Binder design against a bacterial DUF3168 domain-containing protein

Target, the DUF3168 domain-containing protein: MPAPNLAELYQTLRTAILGNAGVVALLSSNTAVYQEVSAVVRIEPPAVFLRIVAENAQTQITALGKWRPALRLTIVAQSADRCRAIEAALQAVLDIPRTVGSPLTGATLRIESLEQVDAIEGGSFLSADQSTVTTLETIWNCSVRAV

Starting minibinder, 63 residues: MNLQKMTPEELIELAEELAKSKTPESSREVFQIIIFMIFNYPDYFDDELLEIFQEASDIRYQN

Modelled complex:
Amino acid sequence: MPAPNLAELYQTLRTAILGNAGVVALLSSNTAVYQEVSAVVRIEPPAVFLRIVAENAQTQITALGKWRPALRLTIVAQSADRCRAIEAALQAVLDIPRTVGSPLTGATLRIESLEQVDAIEGGSFLSADQSTVTTLETIWNCSVRAV
Amino acid sequence: MNLQKMTPEELIELAEELAKSKTPESSREVFQIIIFMIFNYPDYFDDELLEIFQEASDIRYQN
């Protein structure tokens, strides 16, 4: 049984987010979605950290090749209001009803549903340049099928 | 927890201690420290510390 292609899933999601003008207008750049912490990347808010939680019990592939990862999209911005505006823009791009065919397709996978299930406010702090950084962690359930 | 008043060394020690707990709450706290350090102490990340922070971000818990 083939292993889930996490890199393809990440790129499919990142492409959908950065391909949306409404979202990109709220981010610091058209590249401001990151998967992993890197010591060499300076990150300017607003930005989004996209993480796939691949090790939960939902990573088992069914006989139909279905996989249910959880996603964490952490929004960092200058205020809580800015975080919520970005959250709303992400919902408009990513919230895929369970009964509708997925508009998000990679080379070997199809995202069949994507639903936000939680939002956790992380508070505020000052960055080194004395600007405020506020965080909002959004949690999403994802259903993915091999194609 | 007031991260603004902690040294980068104290932040790393706190993140390592929290990572031992393996709970959804401690995992979120570790990632908050990671985000704080990205914006305040980006030069403190080395390969070992990055592995610790990445392991904490991959912890599987229902929210």
């Amino acid at each position: 049984m083939p292993a889930p292609n996490l890199a393809e899933l990440y790129q499919t999601l990142r492409t959908a987010i950065l391909g949306n003008a409404g979202v990109v207008a709220l981010l610091s750049s058209n590249t401001a979605v990151y998967q992993e912490v890197s010591a060499v990347v300076r990150i300017e808010p607003p930005a989004v950290f996209l993480r796939i939680v691949a090790e939960n019990a939902q990573t088992q592939i069914t006989a139909l090749g279905k996989w249910r990862p959880a996603l964490r999209l952490t929004i960092v911005a200058q205020s809580a209001d800015r975080c919520r505006a970005i959250e709303a823009a992400l919902q408009a791009v990513l919230d895929i009803p369970r009964t509708v065919g997925s508009p998000l397709t990679g080379a070997t996978l199809r995202i069949e549903s994507l639903e936000q299930v939680d939002a956790i406010e992380g508070g505020s702090f000052l960055s080194a340049d004395q600007s405020t950084v506020t965080t909002l962690e959004t949690i999403w359930n994802c259903s993915v099928r091999a194609v | 927890m007031n991260l603004q008043k902690m040294t980068p060394e104290e932040l790393i020690e706190l993140a390592e201690e929290l990572a031992k707990s393996k709970t959804p709450e401690s995992s979120r706290e570790v990632f908050q420290i990671i985000i704080f350090m990205i914006f305040n102490y980006p030069d403190y990340f080395d390969d070992e510390l990055l592995e610790i922070f990445q392991e904490a971000s991959d912890i599987r818990y229902q929210n």

Nothing was measured in the laboratory; all structures and effects on binding were computed predictions.

Trial 1. The replacements Phe39→Arg and Asn40→Gln were made in the binder's second helix. Phe39 had nestled among target Ile43, Pro45, Phe125, Ser127 and Val133, while Asn40 had hydrogen-bonded to the target backbone at Leu126 and Ala128. Predicted binding was far weaker, and the starting design remained the running best. The variant could not be placed reliably, plausibly because a charged arginine suited this largely nonpolar pocket poorly, although Gln40 may have contributed.

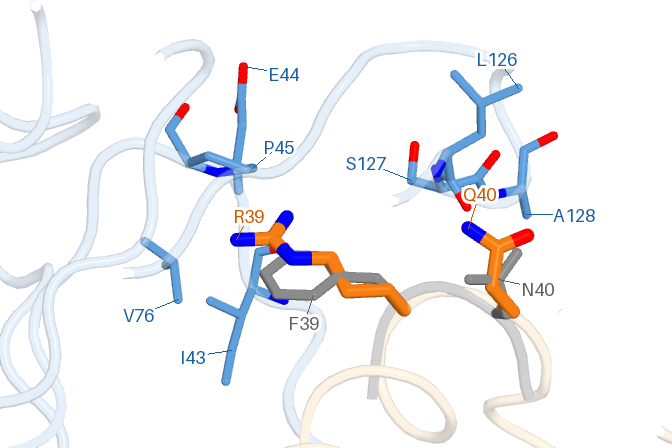
Phe39→Arg and Asn40→Gln laid onto the earlier pose near target Ile43, Pro45 and Ala128, with old side chains gray, new ones orange and target residues blue. Only one of the repeated predictions is pictured each time, with dashes for its possible hydrogen bonds; some don't hold up in repeat predictions, and the text doesn't count them.

Trial 2. Ile34→Val and Phe45→Val shortened a second-helix residue that had touched target Val37 and a loop residue that had touched target Ala39. The pair was expected to hurt and was dropped. No dependable binding geometry emerged; the smaller side chains may have lost their reach to this target loop or loosened the binder's own packing.

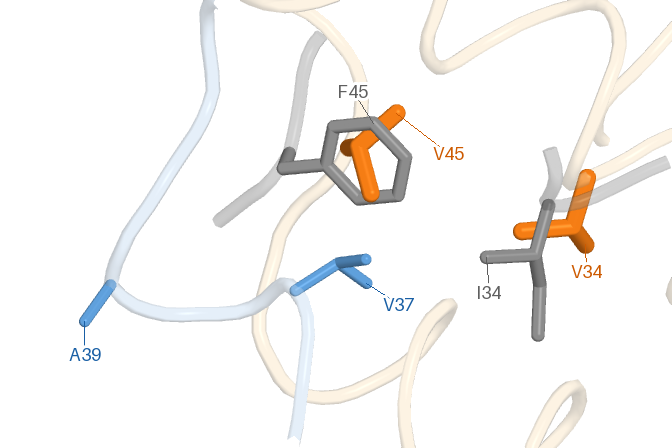
Phe45→Val and Ile34→Val beside target Val37 and Ala39.

Trial 3. Phe31→Tyr, Phe36→His, Asp58→Glu and Asn63→Ile came together. Phe31 had rested on target Phe49, Arg51 and Thr74, and Phe36 on target Phe125; Asp58 had only grazed the target, and Asn63 had no regular partner. The variant scored far below the running best. Its placement was uncertain, so contacts could not explain the loss, though added polarity at two packing positions was a possible cause.

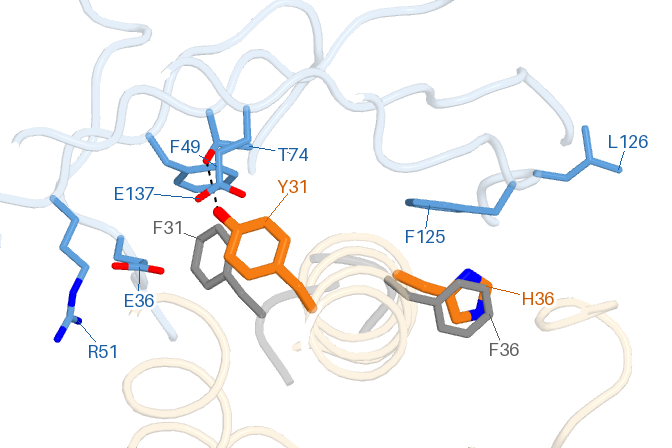
Phe31→Tyr and Phe36→His with target Phe49, Arg51, Thr74 and Phe125.

Trial 4. Phe36→Val alone removed the binder ring that had lain against target Phe125. It was predicted to be deleterious and was not kept. The complex could not be modelled with confidence, but a short, branched valine probably could not supply the broad surface that one aromatic ring offers another.

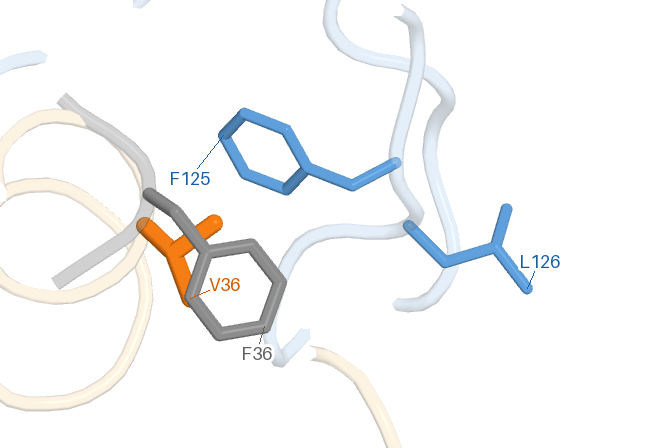
Phe36→Val next to target Phe125 and Leu126.

Trial 5. Phe31→His, Phe36→Tyr, Asn40→Val and Gln54→Thr were combined. The two rings had met the target's Phe49 patch and Phe125, respectively; Asn40 had hydrogen-bonded to the target backbone and Gln54 to target Glu36. Predicted binding was stronger, and this became the running best. In a shifted pose, His31 hydrogen-bonded to target Glu36 and touched Arg72, Tyr36 and Val40 both met target Phe125, and Thr54 brushed target Val37. Histidine may have suited its charged neighbors by offering both a ring and polar atoms, but no replacement was tested separately.

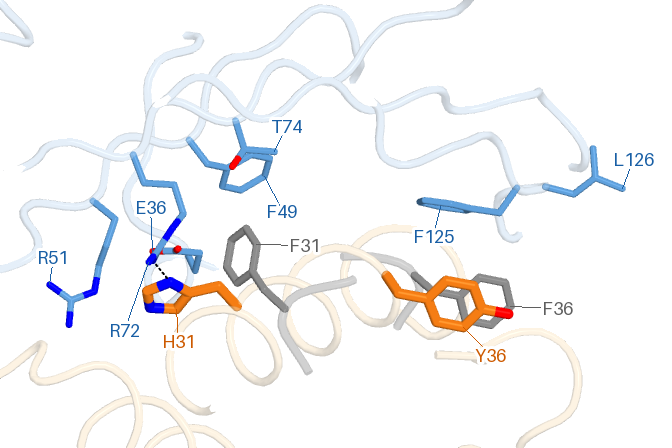
Phe31→His and Phe36→Tyr among target Glu36, Phe49, Arg72 and Phe125.

Trial 6. Ile34→Leu and Leu50→Lys altered residues that had leaned on target Glu36 and Val37, respectively. The pair was predicted to be neutral, leaving the running best unchanged. Leu34 picked up target Val37, while Lys50 only skimmed target Val37 and Val41, so a gain and a loss in packing may have cancelled.

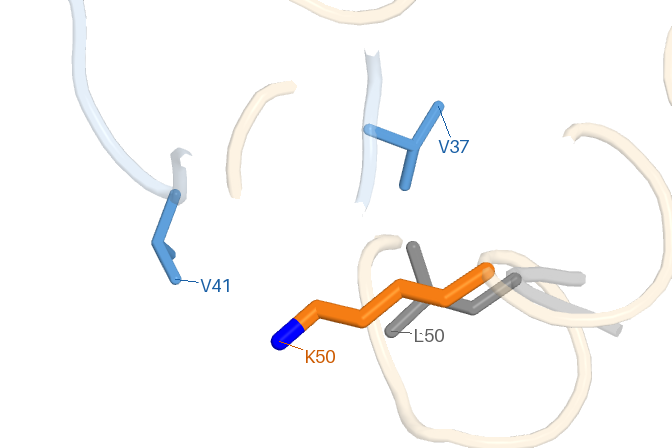
Leu50→Lys near target Val37 and Val41.

Trial 7. Ile35→Met changed a second-helix contact with target Phe49, and Tyr61→Leu a third-helix contact with target Leu6 and Ala54. The variant scored above the running best and took its place. The binder shifted, with Met35 reaching target Phe49 and Thr74 and Leu61 settling against target Val53, Arg72 and Ile139. Binder Ser57 gained hydrogen bonds to target Arg72, while binder Arg28 lost a salt bridge to target Glu137. Together, the flexible methionine and smaller leucine probably seated the helices better on the target's strands.

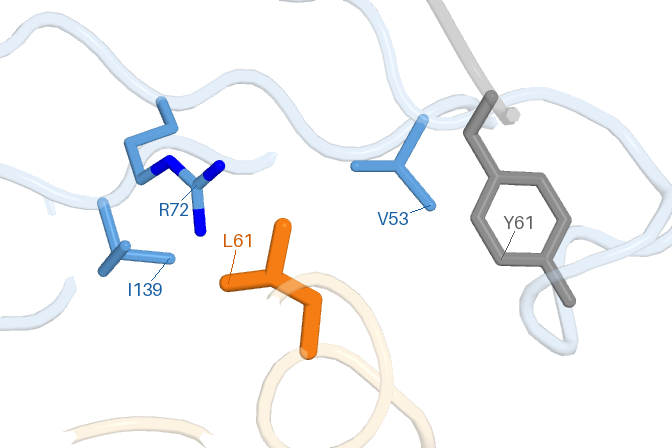
Tyr61→Leu with target Val53, Arg72 and Ile139, the old binder laid onto the new pose.

Trial 8. His31→Gln was paired with Thr54→Ser. His31 had hydrogen-bonded to target Glu36 and Glu137, and Thr54 had touched target Val37 and Arg51. The replacements were expected to hurt badly and were discarded. Gln31 bonded only to target Arg72, Ser54 kept only target Val37, and the repositioned binder lost the bonds from its Ser57 and Asp58 to that arginine. Removing a ring and a methyl group may have undermined this polar network.

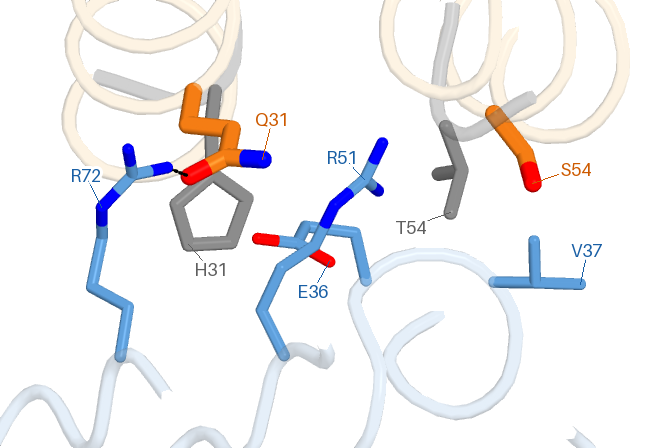
His31→Gln and Thr54→Ser near target Glu36, Val37, Arg51 and Arg72, the old binder laid onto the new pose.

Trial 9. Asp43→Leu affected a loop residue in faint contact with target Arg42, and Leu61→Asn the residue lodged against target Val53, Arg72 and Ile139. The result scored far below the running best. No trustworthy pose was found. A polar amide would likely fit leucine's mostly nonpolar seat poorly, though the loop replacement could have shared the blame.

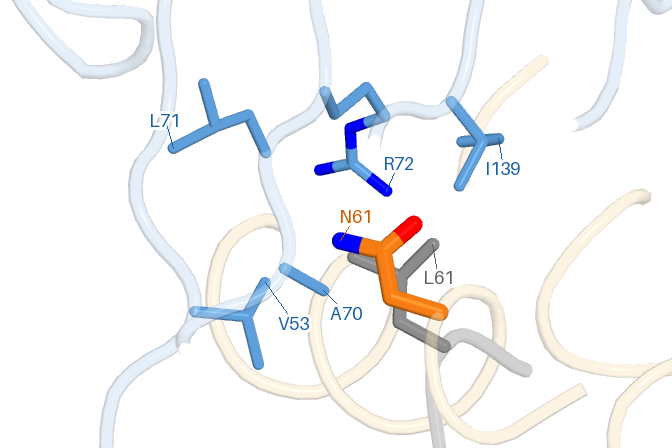
Leu61→Asn laid onto the earlier pose beside target Val53, Arg72 and Ile139.

Trial 10. Asp58→Tyr replaced a third-helix carboxylate that had formed salt bridges with target Arg51 and Arg72 and touched Val53. Predicted binding was weaker, so aspartate stayed. The tyrosine hardly reached either arginine, suggesting that a compact negative charge served this spot better than aromatic bulk.

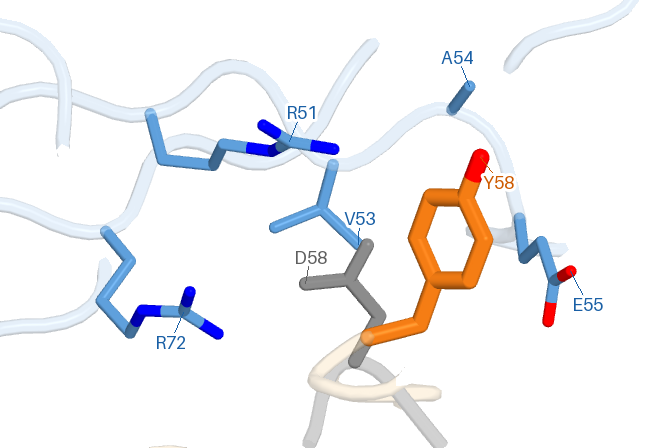
Asp58→Tyr facing target Arg51, Val53 and Arg72.

Trial 11. Asp43→His accompanied Ser57→Leu. Asp43 had lightly touched target Arg42, whereas Ser57 had hydrogen-bonded to target Arg72 through both side chain and backbone. The pair was predicted to be strongly deleterious and was rejected. His43 found no lasting partner, Leu57 merely grazed target Glu36 and Arg51, and binder Asp58 lost its bridge to target Arg72 as the pose moved. Loss of the serine hydroxyl was a plausible cause, though it was not isolated.

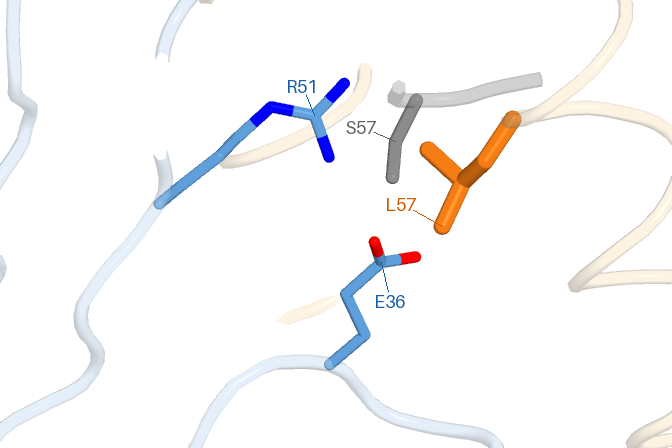
Ser57→Leu near target Glu36 and Arg51, the old binder laid onto the new pose.

Trial 12. Leu50→Lys returned on its own, at a position still resting on target Val37. It was expected to help and entered the running best. Lys50 kept that contact and added a hydrogen bond to the backbone of target Ser38, while binder Ile38 gained target Phe49. Lysine apparently supplied both a nonpolar stem and a donor for exposed loop backbone. Its neutral showing in trial 6 may have reflected the earlier pose or the accompanying Ile34→Leu.

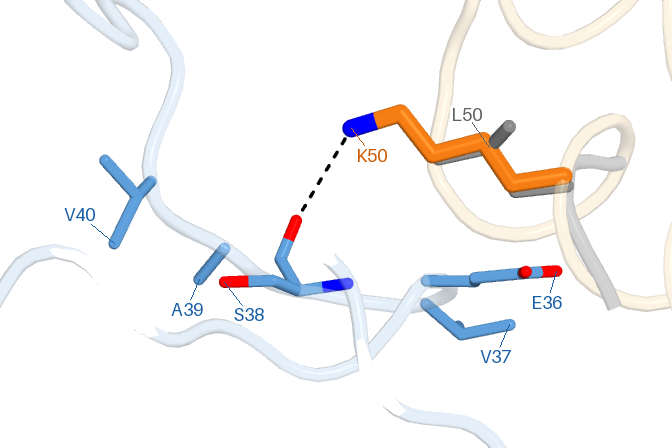
Leu50→Lys along the target loop from Glu36 to Val40.

Trial 13. The replacements were Met35→Leu, Glu51→Asp, Asp58→Asn and Leu61→Phe. Met35 had touched target Glu36, Phe49 and Thr74; Glu51 had met target Val37, Asp58 target Arg51 and Arg72, and Leu61 the target's Val53 patch. Predicted binding was much weaker, and none was retained. In an altered pose, Leu35 lost target Glu36, Asp51 had no steady contact, Asn58 made only a hydrogen bond to target Arg51, and Phe61 lost target Arg72. The missing salt bridges probably mattered, as in trial 10, but their share was unknown.

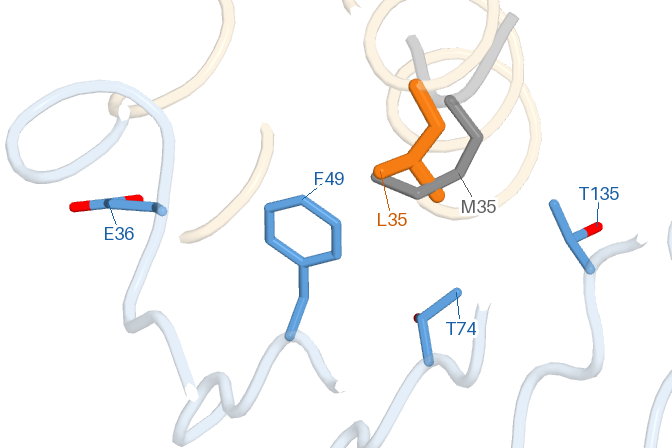
Met35→Leu with target Glu36, Phe49, Thr74 and Thr135.

Trial 14. Gln4→Met, Glu51→Tyr, Thr54→Glu and Asp58→Asn were applied together. Gln4 had skimmed the target around Phe125, Glu51 and Thr54 had both touched target Val37, and Asp58 had paired with the two target arginines. The variant fell far below the running best. The pose changed, leaving Met4 and Tyr51 without stable partners, Asn58 without salt bridges, and Glu54 close to target Glu36. Lost attraction and new repulsion may both have contributed.

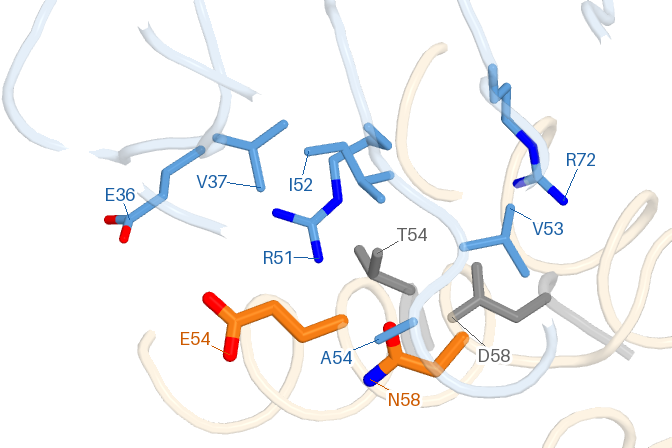
Thr54→Glu and Asp58→Asn among target Glu36, Val37, Arg51 and Arg72.

Trial 15. His31→Leu and Tyr36→Leu exchanged two binder rings for aliphatic chains. His31 had hydrogen-bonded to target Glu36 and Arg72, and Tyr36 had lain against target Phe125. The pair was predicted to be highly deleterious and was set aside. Leu31 touched only target Arg72, and Leu36 scarcely reached target Phe125. Leucine likely could replace neither the hydrogen bonds nor the flat packing surfaces.

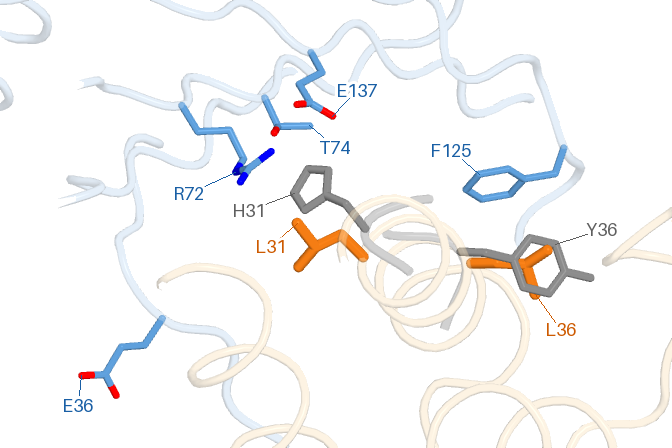
His31→Leu and Tyr36→Leu with target Glu36, Arg72 and Phe125.

Trial 16. His31→Thr, Gln32→Thr, Val40→Thr and Glu51→Lys were made in the binder. Besides the polar contacts of His31, these involved a glancing contact of Gln32 with target Gly122, and packing by Val40 on target Phe125 and Glu51 on target Val37. The set was expected to hurt greatly and was not adopted. Without a reliable pose, the cause stayed unclear, although losing histidine had also accompanied large declines in trials 8 and 15.

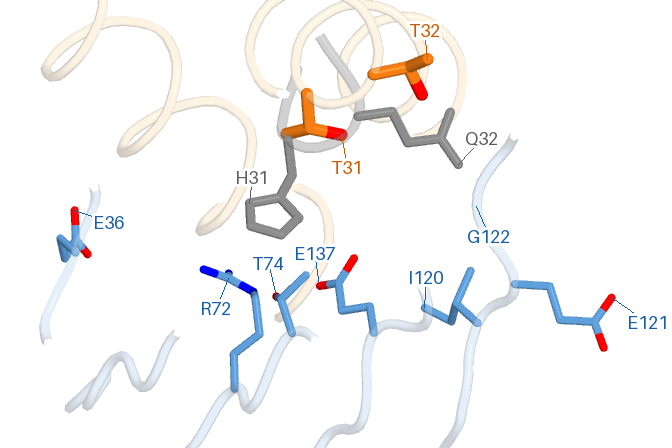
His31→Thr and Gln32→Thr near target Glu36, Arg72, Gly122 and Glu137.

Trial 17. Asp46→Thr and Asp47→Leu changed the approach to the binder's third helix. Asp46 had no consistent target contact, and Asp47 had only brushed target Val37, Ser38 and Ala39. The pair was predicted to be beneficial and joined the running best. Leu47 rested on target Val37 and Ser38, Thr46 remained unengaged, and binder Gln4 gained target Phe125. Better nonpolar coverage of the loop was a likely reason, though removing two negative charges might also have helped.

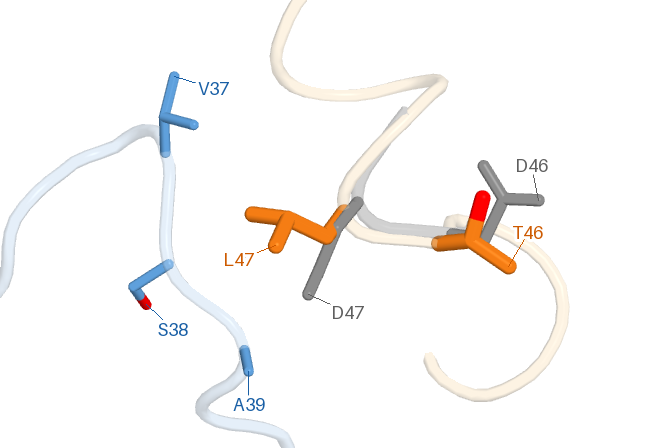
Asp47→Leu and Asp46→Thr beside target Val37, Ser38 and Ala39.

Trial 18. Val40→Ile and Leu47→Phe enlarged two binder side chains, the first lying on target Phe125 and the second on target Val37 and Ser38. Predicted binding was far weaker, and the running best stood. Both kept their partners and Ile40 added target Ser127, but binder Phe39 lost its backbone hydrogen bond to target Ala128, and binder Met35 lost target Glu36. Extra bulk may have disturbed the fit, although these modest changes did not fully explain so large a decline.

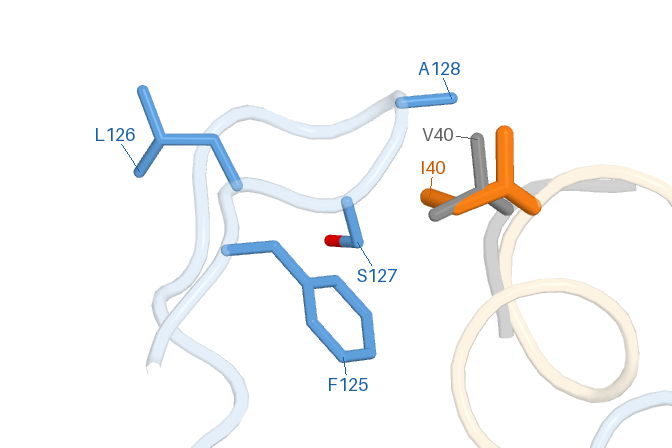
Val40→Ile next to target Phe125, Ser127 and Ala128.

Trial 19. Gln4→Glu changed a loop residue touching target Phe125, and Val30→Ile a second-helix residue with no steady target contact. The variant scored about level with the running best and was not carried forward. Glu4 just grazed target Phe125 and Leu126, and Ile30 still had no partner, suggesting that the contact at position 4 was peripheral.

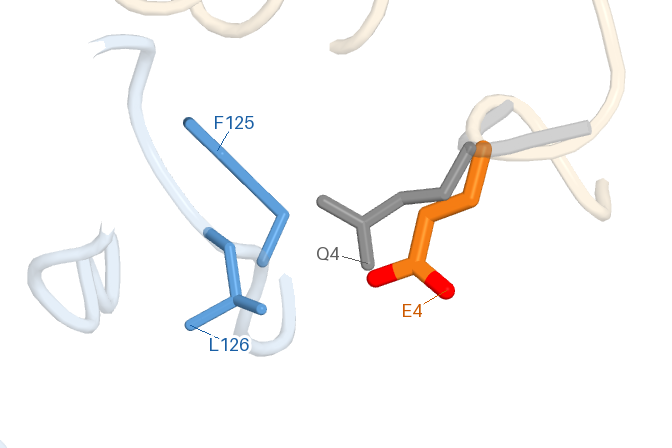
Gln4→Glu near target Phe125 and Leu126.

The best design overall came from trial 17, with predicted binding far stronger than at the start. It carried Phe31→His, Ile35→Met, Phe36→Tyr, Asn40→Val, Asp46→Thr, Asp47→Leu, Leu50→Lys, Gln54→Thr and Tyr61→Leu, and its interface was modelled with confidence.

Final sequence: MNLQKMTPEELIELAEELAKSKTPESSREVHQIIMYMIFVYPDYFTLELKEIFTEASDIRLQN

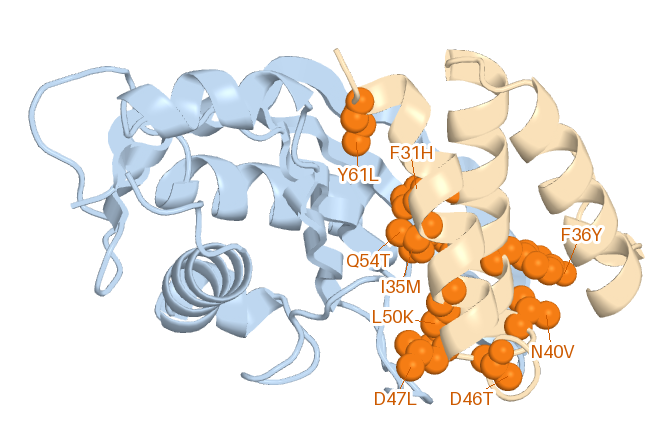
The final complex, with the target pale blue, the binder pale orange and side chains that differ from the start as orange spheres.

On the binder's second helix, the predictions favored a largely hydrophobic face. Phe39 filled the pocket formed by target Ile43, Pro45, Phe49, Val76, Phe125 and Val133, with its backbone bonded to target Ala128. An aromatic residue at 36 and a compact valine at 40 met target Phe125, while Met35 and Ile38 covered target Phe49.

At the target's charged patch, they favored specific polar partners: His31 for target Glu36, Arg72 and Glu137, Ser57 for target Arg72, and an aspartate at 58 for target Arg51 and Arg72. Leucines held both ends of the third helix, Leu47 against target Val37 and Ser38 and Leu61 against target Val53 and Ile139. Between them, Lys50 donated hydrogen bonds to the target's loop backbone, and an uncharged Thr54 met target Val37 and Arg51.

Single replacements argued most directly against shrinking binder position 36 to valine or trading the charge at 58 for a ring. With less certainty, because the replacements came in groups, the predictions also disfavored losing His31 or Ser57, putting a charge at 39 or an amide at 61, placing an acid at 54 near target Glu36, and adding bulk at 40 and 47 together.